# Refining a minibinder against ribosomal protein bS6

The target was small ribosomal subunit protein bS6: MNRAYEMMVIIDTDVADADNKVIVDRVEALINDAGGELTKTDRWGRRKFAYLINHKAEGYYVVFDFTADPAKLEPMERYLRLHDDVVRHKIFRLPDAEAERRTLAAVAADD

The starting design was a helical minibinder of 69 residues: MSEDERIIEEILEEFSKVDPNSARYVVLAAFTVEMLKDAGLEDVAKRLAKILKERAGDDYKEALDKLFQ

Folding the sequences together gives this model.
């Protein structure tokens, strides 16, 4: 039932760092509500990819690794879609091989 | 050198910092190609998609094909 995902979210850098934390915390809560678990949050920080393409200021990039029930993800996707400060988000379901590699890498690191 | 080639080179420099055998690379590639298409830079998007797929880990090339369409 649960599947492994990676999601990237671009947040407008014109907002305060505290507002970025609110978005990250809310995403975690919504993942948990979807029967899932946030396993890693990777804050890439400010990147200029969006600036190069559409002349916006740099975007703040956050990557979420998580598991969740796909049938229960709509509230999270709606939150991100409707949030004024979220420039874009994209969710990608991991192929089974990548999900397995993450599990094996986590076990090896615990040794 | 054209402006399109400068855009591609700058984007590829940022991608050189990302493991091409990773889901993260796939998500970033899909994002970047999609943003270029939305900006009306379809030729740039197509050229970049080809390069990013060629560099991607073998497990991810089919996923990228589907995402780039």

The site lay across the target's β-strands, where Met8, Ile10, Trp44 and Phe92 offered nonpolar surface among charged residues such as Glu6, Asp42, Arg88 and Lys90. A loop containing Phe49 to Ile53 and a helix bearing Glu98 bordered it. The binder laid helix 2 over the strands, with helices 1 and 4 alongside.

Every structure and binding outcome described here was computed rather than measured. Each variant was made from, and compared with, the working design, meaning the best so far.

## 1. Positions 11 and 14

Changing isoleucine 11 to valine and glutamate 14 to aspartate, both in helix 1, left computed binding about the same. Neither residue at position 11 had a steady contact. Glu14 had formed a salt bridge with target Arg47 and rested against Phe49, which the shorter aspartate only grazed. That bridge seemed dispensable, and the starting design stayed in place.

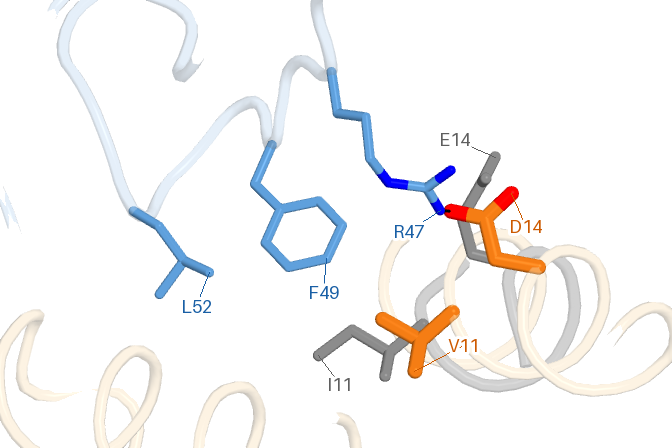
Glutamate 14 to aspartate and isoleucine 11 to valine near target Arg47, Phe49 and Leu52, with old side chains gray, new ones orange and target residues blue. Each close-up shows one of several predicted models, with close polar atoms joined by dashes; only those that persist from model to model count as bonds in the text.

## 2. Positions 34 and 67

With glutamate 34 to methionine in helix 2 and leucine 67 to phenylalanine in helix 4, the modelled interface was no better or worse. The uncharged methionine gave up salt bridges to target Arg88 and Lys90, while Phe67 met target Phe92 as leucine had. The binder shifted, gaining contacts with target Ala50 and Tyr51 and losing others with Phe49 and Phe92. These changes may have offset each other, and neither substitution was kept.

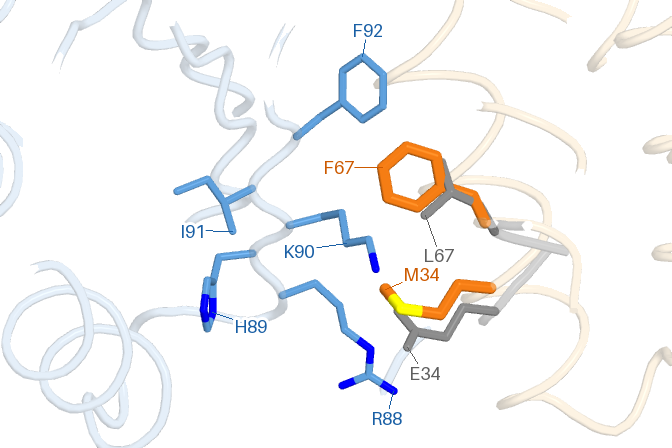
Glutamate 34 to methionine and leucine 67 to phenylalanine, with target Arg88, Lys90 and Phe92.

## 3. Position 31

Computed binding went up sharply on changing phenylalanine 31 to isoleucine, in the middle of helix 2. The ring had lain against target Met8, Ile10, Arg88, His89 and Lys90, and isoleucine retained Met8, Ile10 and Lys90. Binder Val27 now reached Lys90 too, although binder Tyr60 lost its hydrogen bond to Glu98. A smaller, still hydrophobic side chain may have let the helix settle better onto the strands. This variant became the working design.

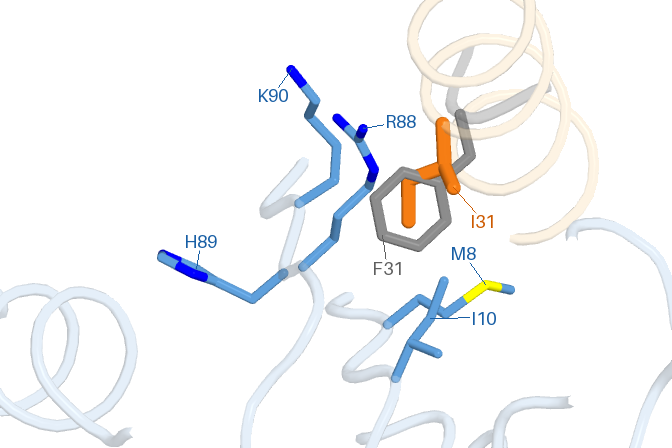
Phenylalanine 31 to isoleucine among target Met8, Ile10, Arg88, His89 and Lys90.

## 4. Positions 24 and 63

Arginine 24 to lysine in helix 2, together with alanine 63 to asparagine in helix 4, made little difference to computed binding. Arginine had formed salt bridges with target Glu6, Asp42 and Asp65. Lysine kept only the bridge to Asp42, but still lay against Trp44 and Val63. Asn63 touched target Phe92, as alanine had. The full charge network appeared unnecessary, and the pair was set aside.

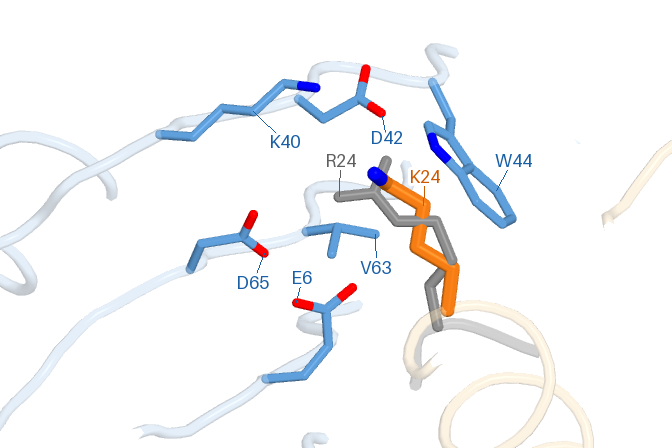
Arginine 24 to lysine, with target Glu6, Asp42, Trp44, Val63 and Asp65.

## 5. Positions 39 and 41

The modelled interface held level after alanine 39 to arginine, at the end of helix 2, and leucine 41 to phenylalanine, in the following loop. Alanine had touched target Asn54, whereas the long arginine hydrogen-bonded to His55 and the backbone of Ile53. Phe41 lost leucine's faint contact with Ile53. The added hydrogen bonds brought no net benefit, perhaps because water competes well at an interface's edge. Neither change was retained.

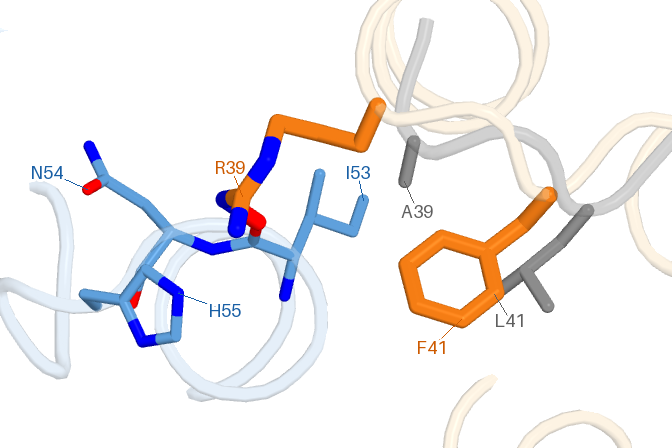
Alanine 39 to arginine and leucine 41 to phenylalanine beside target Ile53, Asn54 and His55.

## 6. Position 24

Changing arginine 24 to leucine left computed binding essentially unchanged. All of this helix 2 residue's salt bridges disappeared, as did its closeness to the like-charged target Lys40, while packing against Trp44 and Val63 remained. Binder Ala23 and Tyr60 gained hydrogen bonds to target Glu98. Taken with the lysine variant, this suggested that nonpolar contact could suffice here. Arg24 stayed.

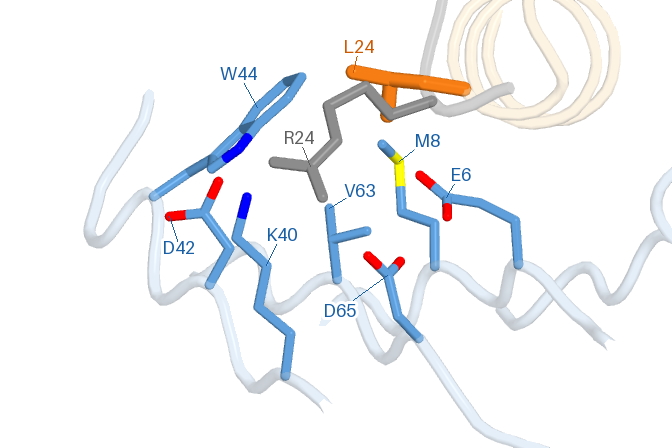
Arginine 24 to leucine, with target Glu6, Lys40, Asp42, Trp44, Val63 and Asp65.

## 7. Position 31

With isoleucine 31 to glutamate, the modelled interface deteriorated severely. Isoleucine had sat against target Met8, Ile10 and Lys90, but the variant could not be placed reliably, so its contacts were unknown. Burying a carboxylate against nonpolar side chains is costly and was the likely cause, despite the positive charges nearby. The substitution was rejected.

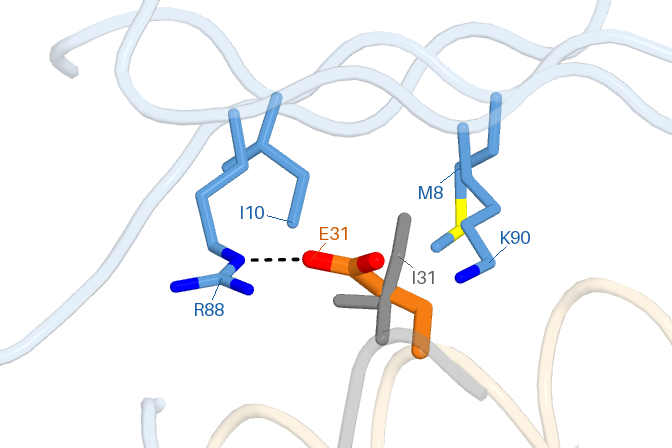
Isoleucine 31 to glutamate, with target Met8, Ile10, Arg88 and Lys90.

## 8. Position 59

Aspartate 59 to lysine, in helix 4, raised computed binding. The aspartate had paired with target Arg101 in the starting design but had no steady partner in the working design. Lysine lay along target Glu98 and formed a salt bridge with it, which apparently outweighed being close to the positive Arg101. Lys59 joined Ile31 in the working design.

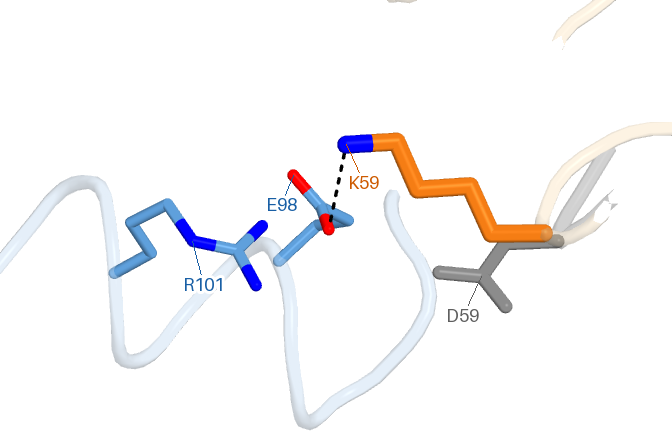
Aspartate 59 to lysine beside target Glu98 and Arg101.

## 9. Position 32

Computed binding went down with threonine 32 to arginine in helix 2. Threonine had only brushed target Phe49 and Ile53. Arginine pressed against Phe49 and Tyr61 and hydrogen-bonded to the latter, but binder Leu67 lost its hold on target Phe92. Fitting a bulky, charged group here may have cost more than the new contacts returned, so Thr32 remained.

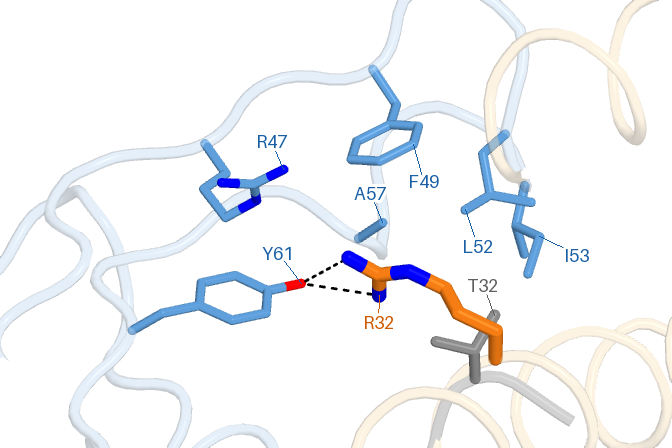
Threonine 32 to arginine near target Phe49, Ile53 and Tyr61.

## 10. Positions 28 and 30

The modelled interface improved greatly with leucine 28 to histidine and alanine 30 to glycine, both in helix 2. Histidine kept leucine's contacts with target Met8 and Trp44 but not Phe49, and glycine only grazed target Lys90, where alanine had packed. In helix 1, binder Ile7 gained contact with target Ala50, and Glu14 formed a salt bridge with Arg47.

Small adjustments under helix 2 may have reseated the binder, but the local contacts did not explain so large a gain, and neither substitution could be credited alone. Both were carried forward.

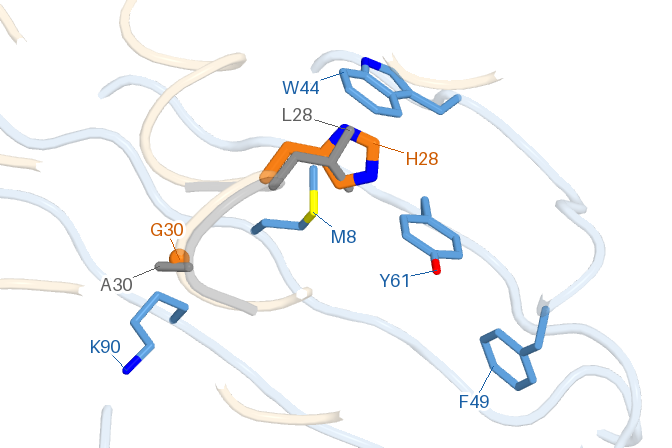
Leucine 28 to histidine and alanine 30 to glycine, with target Met8, Trp44, Phe49 and Lys90.

## 11. Position 60

Tyrosine 60 to leucine, in helix 4, sent computed binding down steeply. The aromatic side chain had spanned target Phe92, Pro95 and Glu98, whereas leucine made no steady contact. Binder Arg24 and Met35 also lost hydrogen bonds involving the backbone. Hydrophobicity alone seemed insufficient without the ring's reach, and tyrosine was kept.

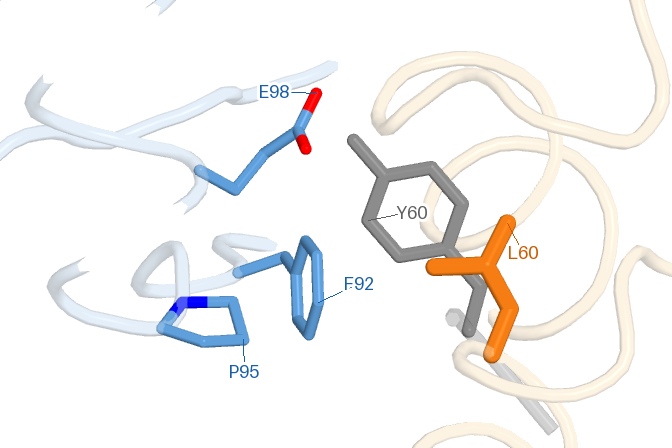
Tyrosine 60 to leucine, with target Phe92, Pro95 and Glu98.

## 12. Position 67

After leucine 67 to glutamine, near the end of helix 4, the modelled interface was much as before. Leucine had by then only skimmed target Lys90, Ile91 and Phe92. Glutamine rested on Phe92 and hydrogen-bonded to the Ile91 backbone, while binder Arg24 lost its backbone hydrogen bond to target Glu6. As with phenylalanine earlier, the position appeared tolerant. The working design did not change.

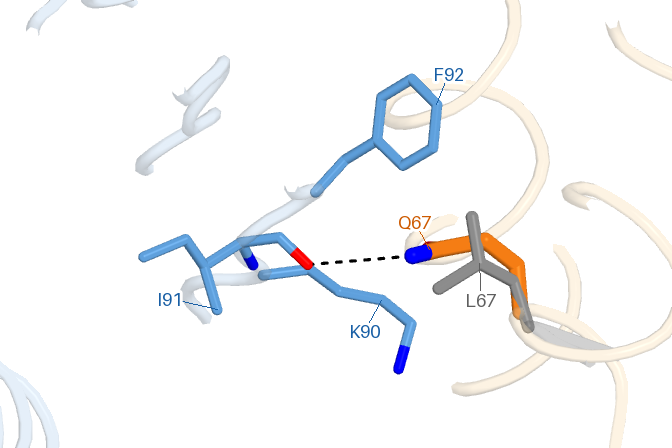
Leucine 67 to glutamine beside target Lys90, Ile91 and Phe92.

## 13. Position 31

Changing isoleucine 31 to asparagine caused a large drop in computed binding. Asparagine hydrogen-bonded to the backbone of target Met8 and still touched Ile10, Arg88 and Lys90, but lost isoleucine's packing against Met8 and His89. Binder Val27 and Ile7 lost contacts as well. Like glutamate, this neutral amide probably made a poor replacement for nonpolar bulk at the centre of the interface. Ile31 stayed.

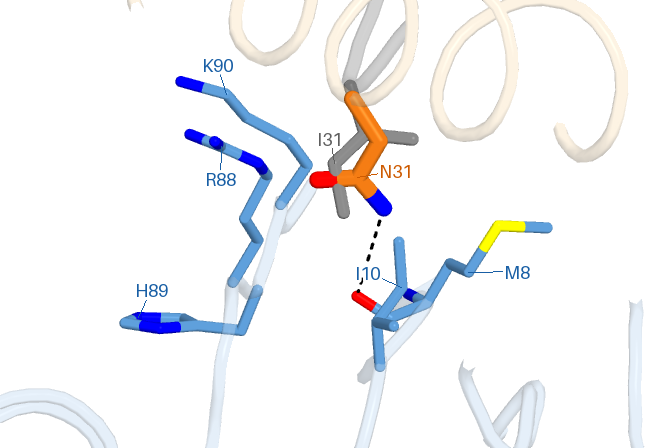
Isoleucine 31 to asparagine among target Met8, Ile10, Arg88, His89 and Lys90.

## 14. Positions 28 and 59

Histidine 28 to leucine and lysine 59 to aspartate restored the starting residues, and the modelled interface deteriorated markedly. Leu28 touched target Met8 and Trp44 just as histidine had, but Asp59 lost the salt bridge to Glu98. Binder Tyr60 also left Glu98, and Val27 left target Met7. The result agreed with the earlier benefit of Lys59, though it could not isolate the share of His28. Both reversions were discarded.

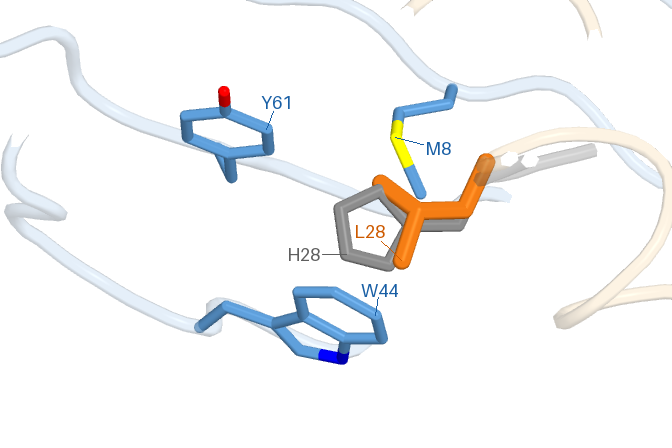
Histidine 28 to leucine, with target Met8, Trp44 and Tyr61.

## 15. Position 6

Arginine 6 to glutamine, in helix 1, lowered computed binding. Arginine had donated a hydrogen bond to the backbone of target Ala50, and glutamine found no steady partner. The shorter side chain probably could not reach the loop, so arginine was retained.

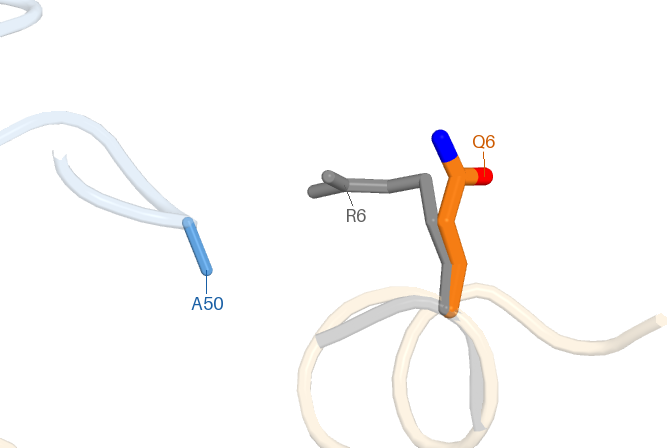
Arginine 6 to glutamine near target Ala50.

## 16. Position 41

The modelled interface deteriorated with leucine 41 to isoleucine, in the loop after helix 2. Both isomers rested against target Tyr51, so the direct contact did not explain the decline. Elsewhere, binder Met35 gained contact with target Phe49 but lost its backbone hydrogen bond to Tyr51, and binder Val18 left Trp44. Branching close to the backbone may have disturbed the loop, and Leu41 stayed.

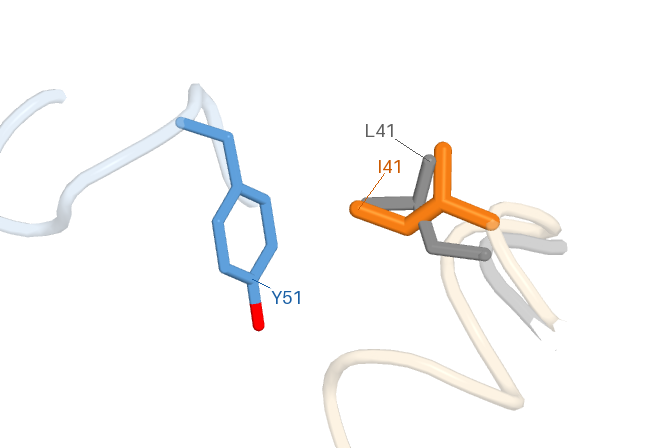
Leucine 41 to isoleucine beside target Tyr51.

## The resulting design

The best design overall was variant 10, which carried His28, Gly30, Ile31 and Lys59. Its interface was modelled with confidence, and its computed binding was far above that of the starting design.

Its sequence was: MSEDERIIEEILEEFSKVDPNSARYVVHAGITVEMLKDAGLEDVAKRLAKILKERAGDKYKEALDKLFQ

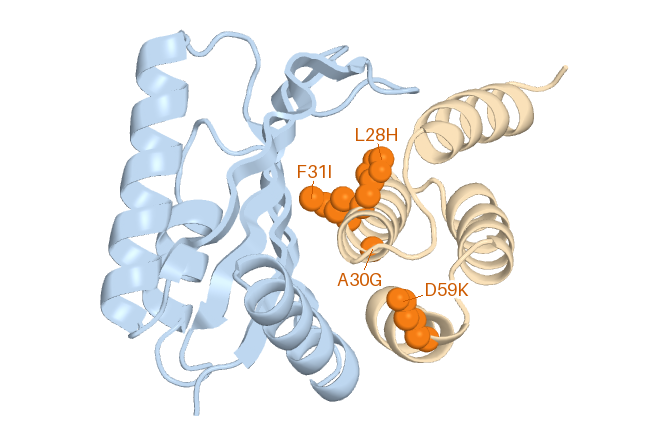
The final complex, with the target pale blue, the binder pale orange and side chains that differ from the start as orange spheres.

## What this target wants

The predictions favored a compact hydrophobic side chain at binder position 31, over target Met8 and Ile10. Isoleucine outperformed phenylalanine, and polar or charged replacements fared very poorly. Nearby, they favored His28 and Gly30 as a pair, with binder Val27 and Met35, both untested, adding nonpolar contact along helix 2.

On helix 4, they favored tyrosine at position 60, spanning target Phe92, Pro95 and Glu98, and a positive side chain at 59 to pair with Glu98. At the target's loop, they preferred binder Arg6 reaching the Ala50 backbone and Leu41 against Tyr51.

Binder positions 24 and 67 were permissive, and the salt bridges from 14 and 34 seemed expendable in paired substitutions. The predictions argued against polar groups at 31, arginine at 32, shorter side chains at 6 and 60, and isoleucine at 41. An added hydrogen bond was, on its own, a poor guide to better computed binding.